The starting design is a 93-residue minibinder modelled against a DUF6396 domain-containing protein from Massilia.

Target sequence: MALAGAYLKAERCDAEEAMVMCAYKQGHGPAAYDLGVTARLFKNFAAALEYYQAGTRFGSKESAAALMFIFDTEEWSLRDKQDQVALREIGIMPDTERKSRYDQISDALDLNPDLKLIRLDQVLPLPPAELPTWKGIQDVIEPDPEGPPSY

Starting binder: KKDERRIKIKKMLKELDDLLEKVYKLFPKVGGDPEFVKKILEEIEDLKKNLPKKMKSGKRSEKTLERLLKFNIYILKKAERILEKAQDDEERQ

Here is the predicted structure of the unmutated complex.
């Protein structure tokens, strides 16, 4: 439903919000995570997932943990029913394998926050994309032969 | 060790309670009731109610519980910040 404060924020973008967006566009993991949390607070789950995925790609272990919880079966059992419906509408369902992969990525980033997760979208594309097989965390880290990633 | 993590979880539960109280204090002062605050508070209350059971049941590791608490503490701090900005804007007008 319409957010009482949403239109006020749209008209009153402050310098802090602009700085976070600028940092996100430069590939800062903590900024992506913050945008994801803000999107979630306004119940924009599609945007939250995209920000968390980008944050994970940028090295944010917190973003990976957030995605882990979205796919966690036990978290679903405790989630508000209206949120469950909203997530199902964008193709999100409990998924033990996706949870496990994000859990492993979050652990890896906790041990080495400088990991380059350049193949994240290849092994963990967001739904509705099908989940490919993987051999483990090494499939996320394998460098591209040359050039920047293609979006 | 286990003991260090359990102590950290207890500290985070207290921090969660304090933040919840702060957000409730800000709620009546902001013009219009932000629906997202109600939803977040409901989720935090559900977590608070269920967390002792999760710790005893063994269905969630203590590491996972710590991550969950950190995530919800971050959400509450962000909610508090948003409400403070909204209150400041109201006072300026």
């Amino acid at each position: 439903m319409a957010l009482a404060g949403a239109y006020l924020k749209a008209e009153r973008c402050d310098a802090e919000e602009a700085m976070v967006m600028c940092a996100y566009k430069q590939g800062h993991g903590p900024a992506a995570y913050d945008l994801g949390v803000t999107a979630r607070l306004f119940k924009n789950f599609a945007a939250a997932l995209e920000y968390y995925q980008a944050g994970t790609r940028f090295g944010s272990k917190e973003s990976a943990a957030a995605l882990m919880f979205i796919f966690d079966t036990e978290e679903w059992s405790l989630r508000d029913k209206q949120d469950q419906v909203a997530l199902r509408e964008i193709g999100i369902m409990p998924d033990t394998e996706r949870k496990s992969r994000y859990d492993q990525i979050s652990d890896a980033l906790d041990l080495n926050p400088d990991l380059k997760l350049i193949r994240l979208d290849q092994v963990l594309p967001l739904p509705p994309a099908e989940l490919p097989t993987w051999k483990g965390i090494q499939d996320v880290i394998e460098p591209d032969p040359e050039g920047p990633p293609s979006y | 060790k286990k003991d260090e993590r359990r102590i950290k979880i207890k500290k985070m539960l207290k921090e969660l309670d304090d933040l919840l109280e702060k957000v409730y204090k800000l709620f009546p002062k902001v013009g219009g009731d932000p629906e997202f605050v109600k939803k977040i508070l409901e989720e935090i209350e559900d977590l608070k109610k269920n967390l002792p059971k999760k710790m005893k049941s063994g269905k969630r590791s203590e590491k996972t519980l710590e991550r969950l608490l950190k995530f919800n503490i971050y959400i509450l701090k962000k909610a508090e910040r948003i409400l403070e900005k909204a209150q400041d804007d109201e006072e300026r007008q």

The binder sits on a largely helical site through its second and third helices. Binder Phe36, Ile40, Ile75, Ala79 and Ile82 cover target Leu41 and Phe42, while binder Phe71 rests against target Tyr33, Tyr52 and Ala66. Lysines and arginines along helix 3 pair with acidic target residues. All structures and binding effects here are calculated, and only experiments could confirm them.

The first mutant, p.Lys63Asn, replaces a helix 3 lysine that forms a salt bridge with target Asp107. Computed binding is about the same, so the starting design remains the running best. The pose shifts and asparagine only grazes Asp107, suggesting that this bridge contributes little.

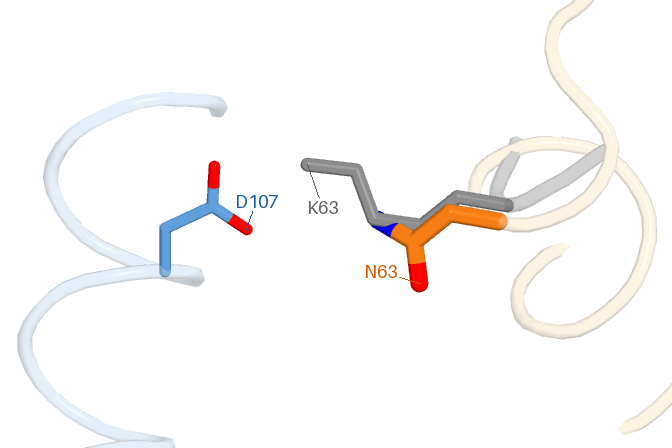
Replacement p.Lys63Asn beside target Asp107, with the old side chain gray, the new one orange and target residues blue, as in all close-ups. These views use one predicted model apiece and draw its polar contacts as dashes; a bond that most other predictions lack is treated as absent in the text.

The replacement p.Gln93Arg alters the binder's last residue, which has no persistent target contact. Computed binding holds level, and the replacement is dropped. Arginine finds no lasting partner either.

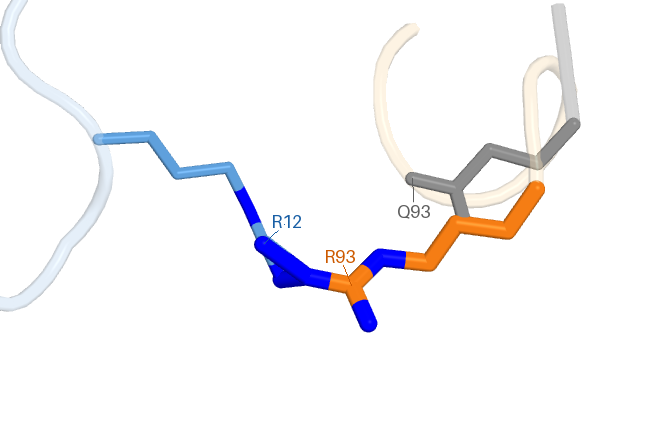
Replacement p.Gln93Arg with target Arg12.

Next, p.Arg60Leu, p.Leu68Tyr and p.Ile82His are combined in helix 3. Binder Arg60 bridges to target Asp72, Glu74 and Glu75, Leu68 lies against target Phe69 and Glu75, and Ile82 meets target Phe42. Computed binding goes down, and the set is discarded. In a shifted pose, Tyr68 adds a hydrogen bond to Glu75, but Leu60 loses contact and His82 leaves Phe42. Either loss could be responsible.

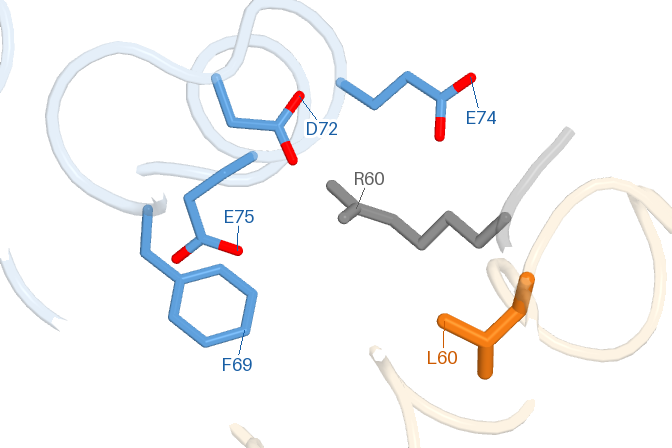
Replacement p.Arg60Leu with target Phe69, Asp72, Glu74 and Glu75.

In helix 2, p.Lys53His replaces a lysine with no stable target contact. Computed binding goes up, making this mutant the running best. His53 rests on target Leu78, the pose shifts, and binder Asn50 hydrogen-bonds to the Leu78 backbone. A compact ring probably covers this leucine better than a flexible, charged chain.

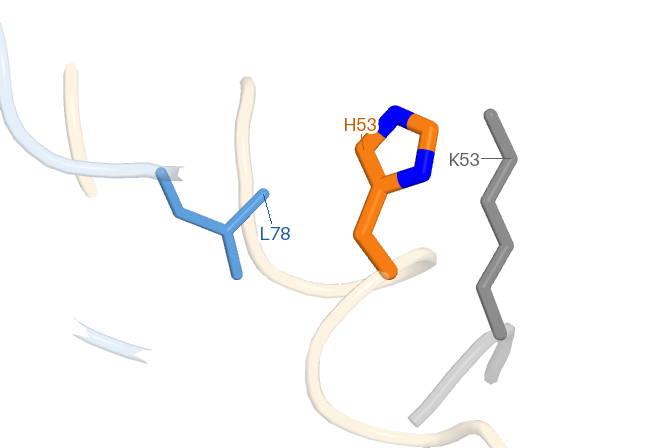
Replacement p.Lys53His near target Leu78, with the old binder laid onto the new pose.

The replacement p.Asp46Phe changes a helix 2 aspartate that lies near the like charges of target Asp80 and Asp83. Computed binding goes up, and the replacement joins His53 in the running best. Phe46 packs against target Glu75, Leu78 and Arg79. It likely both relieves repulsion and buries nonpolar surface.

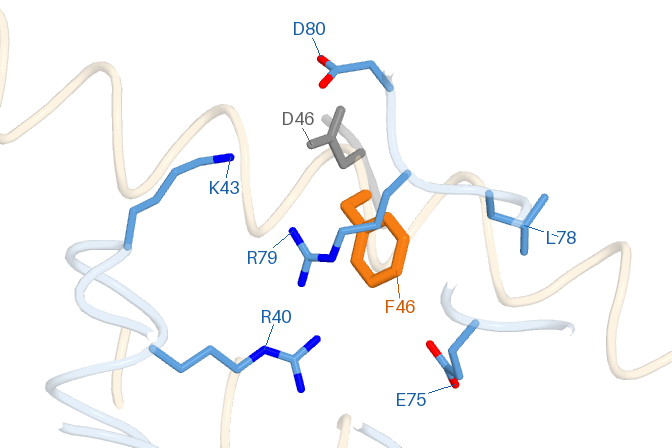
Replacement p.Asp46Phe among target Arg40, Lys43, Glu75, Leu78, Arg79 and Asp80.

With p.Arg67Lys, the residue replaced is a helix 3 arginine that bridges to target Asp103 and Asp107 and hydrogen-bonds to target Ser106. Computed binding hardly moves, so arginine stays. Lysine loses the serine bond but keeps both bridges and touches target Ala65 and Phe69, apparently an even trade.

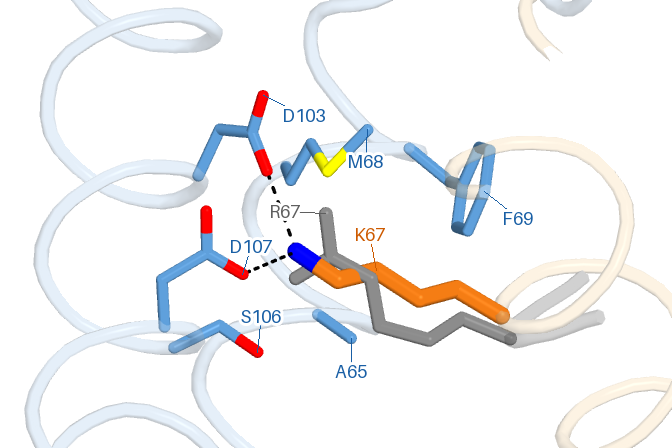
Replacement p.Arg67Lys with target Ala65, Met68, Phe69, Asp103, Ser106 and Asp107.

The mutant p.Glu42Ser shortens a helix 2 residue that lies against target Lys43 and forms a salt bridge with it. There is no clear change in computed binding, and glutamate is retained. Serine hydrogen-bonds to the same lysine, which may be sufficient.

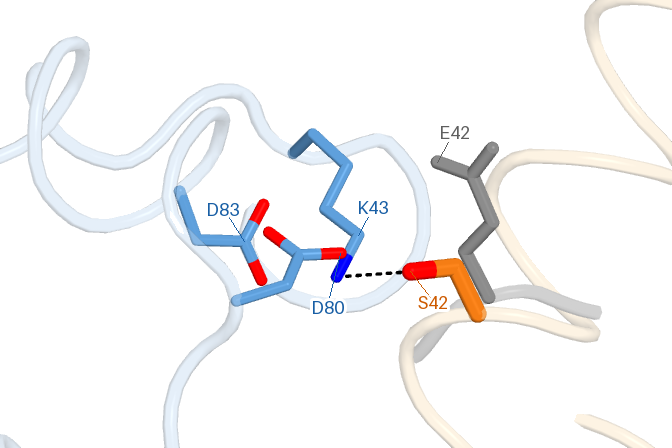
Replacement p.Glu42Ser with target Lys43, Asp80 and Asp83.

In helix 3, p.Ala79Val enlarges a residue touching target Leu41. Computed binding goes down, so alanine stays. Valine still meets Leu41, but the pose shifts and binder Lys39 loses its packing against target Phe42 and Lys43. The branched side chain is probably too bulky for this close approach.

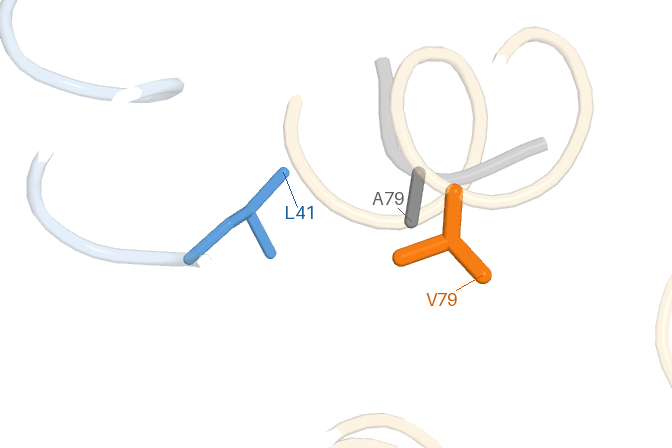
Replacement p.Ala79Val against target Leu41.

The next mutant combines p.Phe36Glu, p.Glu43Gln and p.Ser57Tyr in helix 2. Binder Phe36 contacts target Phe42, Glu43 bridges to target Arg40 and Arg79, and Ser57 grazes target Glu74. Computed binding goes down, and none is kept. Glu36 still meets Phe42, Gln43 trades its bridges for hydrogen bonds to the backbone of target Arg40 and Leu41, and Tyr57 has no lasting contact. The lost bridges or the charge against a nonpolar ring could explain the drop.

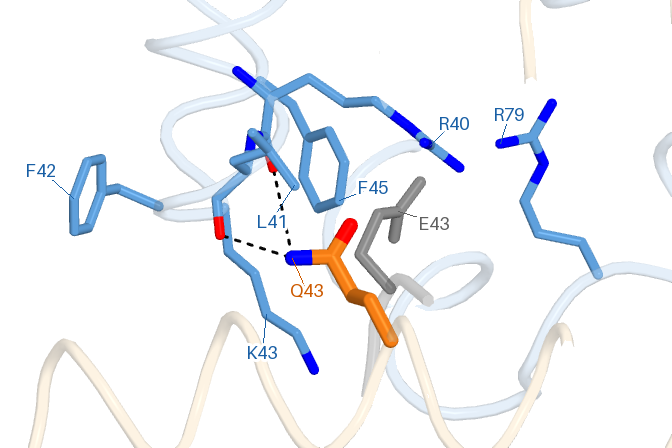
Replacement p.Glu43Gln with target Arg40, Leu41, Phe42, Lys43, Phe45 and Arg79.

The replacement p.Ser57His changes only the serine that grazes target Glu74. Computed binding stays about level, leaving the running best in place. Histidine makes no persistent contact and seems to add nothing to the interface.

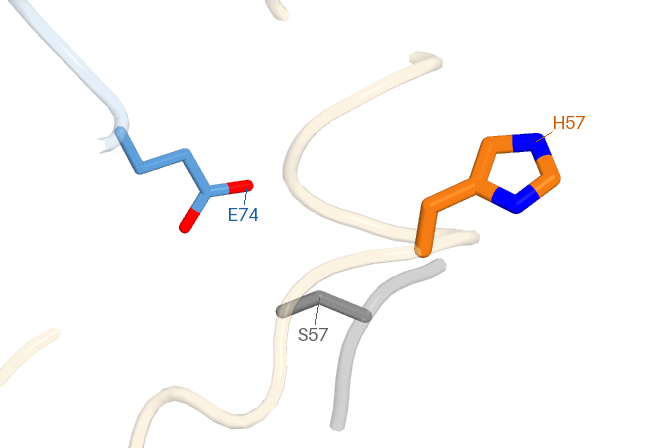
Replacement p.Ser57His near target Glu74.

Another mutant carries p.Gly32Phe, p.Leu47Ile and p.Phe71Tyr. Binder Gly32 lies in a loop without steady target contact, Leu47 in helix 2 brushes target Arg40, and Phe71 in helix 3 sits among target Tyr33, Arg40, Tyr52, Ala66 and Phe69. Computed binding is essentially unchanged, and the set is dropped. Phe32 and Ile47 gain no contacts. Tyr71 adds hydrogen bonds to Arg40 and Tyr52, which may only repay the cost of removing water from its hydroxyl.

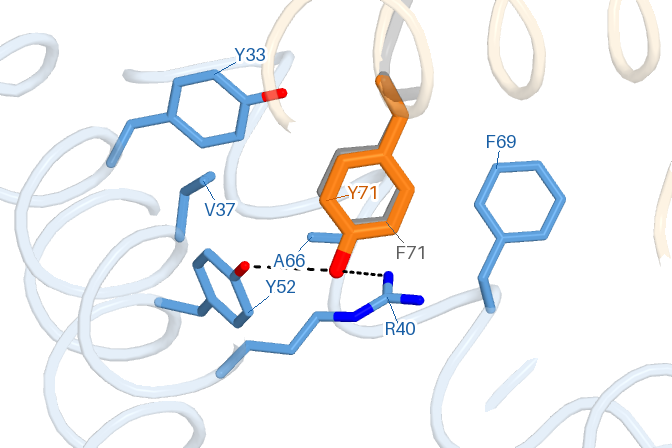
Replacement p.Phe71Tyr among target Tyr33, Val37, Arg40, Tyr52, Ala66 and Phe69.

With p.Ser57Lys, a positive charge replaces the serine at the edge of target Glu74. Computed binding again holds steady, and serine stays. Lysine only skims the glutamate, so opposite charge alone appears insufficient here.

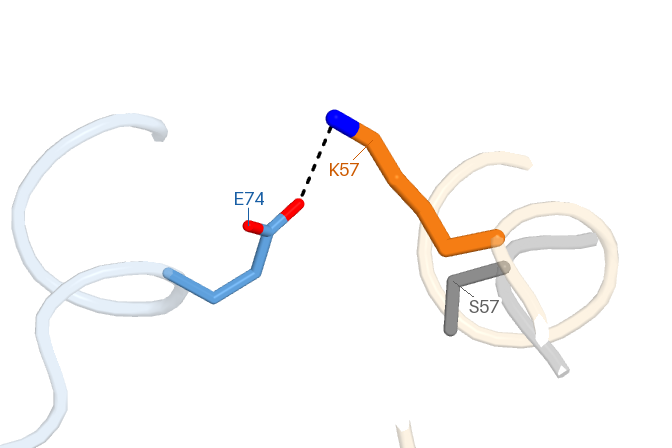
Replacement p.Ser57Lys near target Glu74.

The mutant p.Lys39Phe replaces a helix 2 lysine lying against target Phe42 and Lys43. Computed binding goes down, and the mutant is set aside. Phenylalanine makes only glancing contact with target Leu41 and Phe42. The rigid ring probably cannot follow the surface as the flexible lysine does.

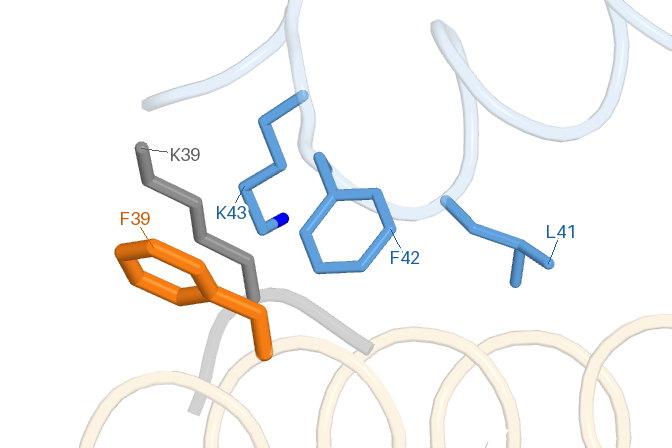
Replacement p.Lys39Phe with target Leu41, Phe42 and Lys43.

In helix 3, p.Arg67Glu, p.Phe71Gln and p.Ile82Leu come together. Binder Arg67 bridges to target Asp103 and Asp107, Phe71 occupies the pocket beside target Tyr52, and Ile82 meets target Phe42. Computed binding is about the same, and the running best stands. Glu67 loses both bridges and touches target Ala65. Gln71 retains part of the packing and hydrogen-bonds to the backbone of target Glu62, while Leu82 still covers Phe42. The contacts do not readily explain this tolerance.

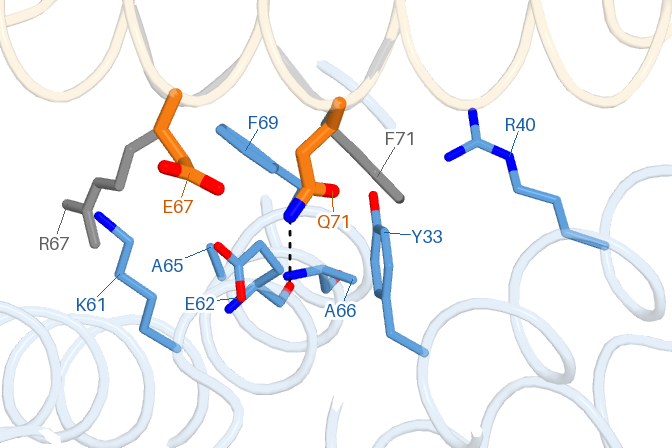
Replacements p.Phe71Gln and p.Arg67Glu with target Tyr33, Arg40, Lys61, Glu62, Ala65, Ala66 and Phe69.

The replacement p.Phe46His alters the helix 2 ring that spans target Glu75, Leu78 and Arg79. Computed binding goes down, so phenylalanine is kept. Histidine reaches only Leu78, the pose shifts, and binder Glu43 loses packing against target Arg40 and Leu41. This suggests that the larger nonpolar ring matters beyond simply removing the original negative charge.

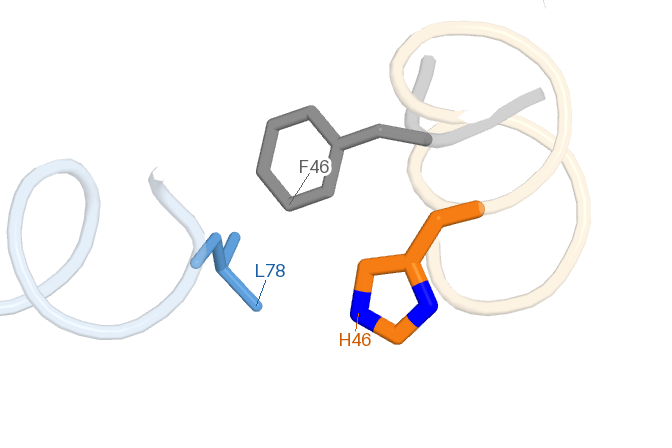
Replacement p.Phe46His near target Leu78, with the old binder laid onto the new pose.

The next mutant combines p.Leu47Met, p.Asn50Val and p.Phe71Tyr. In helix 2, binder Leu47 brushes target Arg40, while Asn50 hydrogen-bonds to target Glu75 and touches target Leu78. Binder Phe71 fills the pocket beside target Tyr52. Computed binding goes up, and all three replacements enter the running best. Met47 remains marginal, Val50 packs against Glu75 and Leu78, and Tyr71 again hydrogen-bonds to Arg40 and Tyr52. Since the earlier mutant containing Tyr71 showed no gain, added nonpolar cover from Val50 is a plausible cause, although no mutant isolates it.

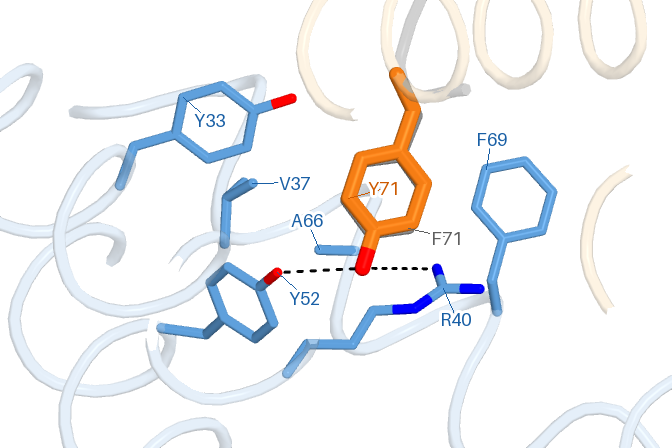
Replacement p.Phe71Tyr with target Tyr33, Val37, Arg40, Tyr52, Ala66 and Phe69.

This last mutant is the best overall, carrying p.Asp46Phe, p.Leu47Met, p.Asn50Val, p.Lys53His and p.Phe71Tyr. Its computed binding is far above that of the starting design, and its interface is predicted with confidence.

Final binder: KKDERRIKIKKMLKELDDLLEKVYKLFPKVGGDPEFVKKILEEIEFMKKVLPHKMKSGKRSEKTLERLLKYNIYILKKAERILEKAQDDEERQ

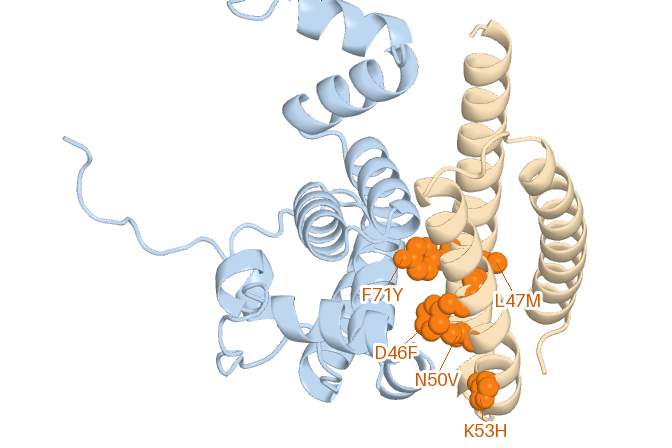
The whole final complex, with the target pale blue, the binder pale orange and side chains that differ from the start as orange spheres.

The predictions chiefly favor covering target Leu78 and its neighbors from helix 2, with a large nonpolar ring at binder position 46, histidine at 53 and, less certainly, valine at 50. Around target Leu41, Phe42 and Lys43, they favor a small residue at binder position 79 and a flexible lysine at 39. Binder Phe36, Glu43, Arg60 and a nonpolar residue at 82 are reasonable to retain, though the evidence comes only from combined replacements. Binder position 71 fills the pocket by target Tyr33 and Tyr52 without a clear need for an aromatic ring, and the salt bridges from binder positions 42, 63 and 67 appear replaceable. The predictions argue against aspartate or histidine at binder position 46, valine at 79 and phenylalanine at 39, and show no benefit from the replacements tried at 57 and 93.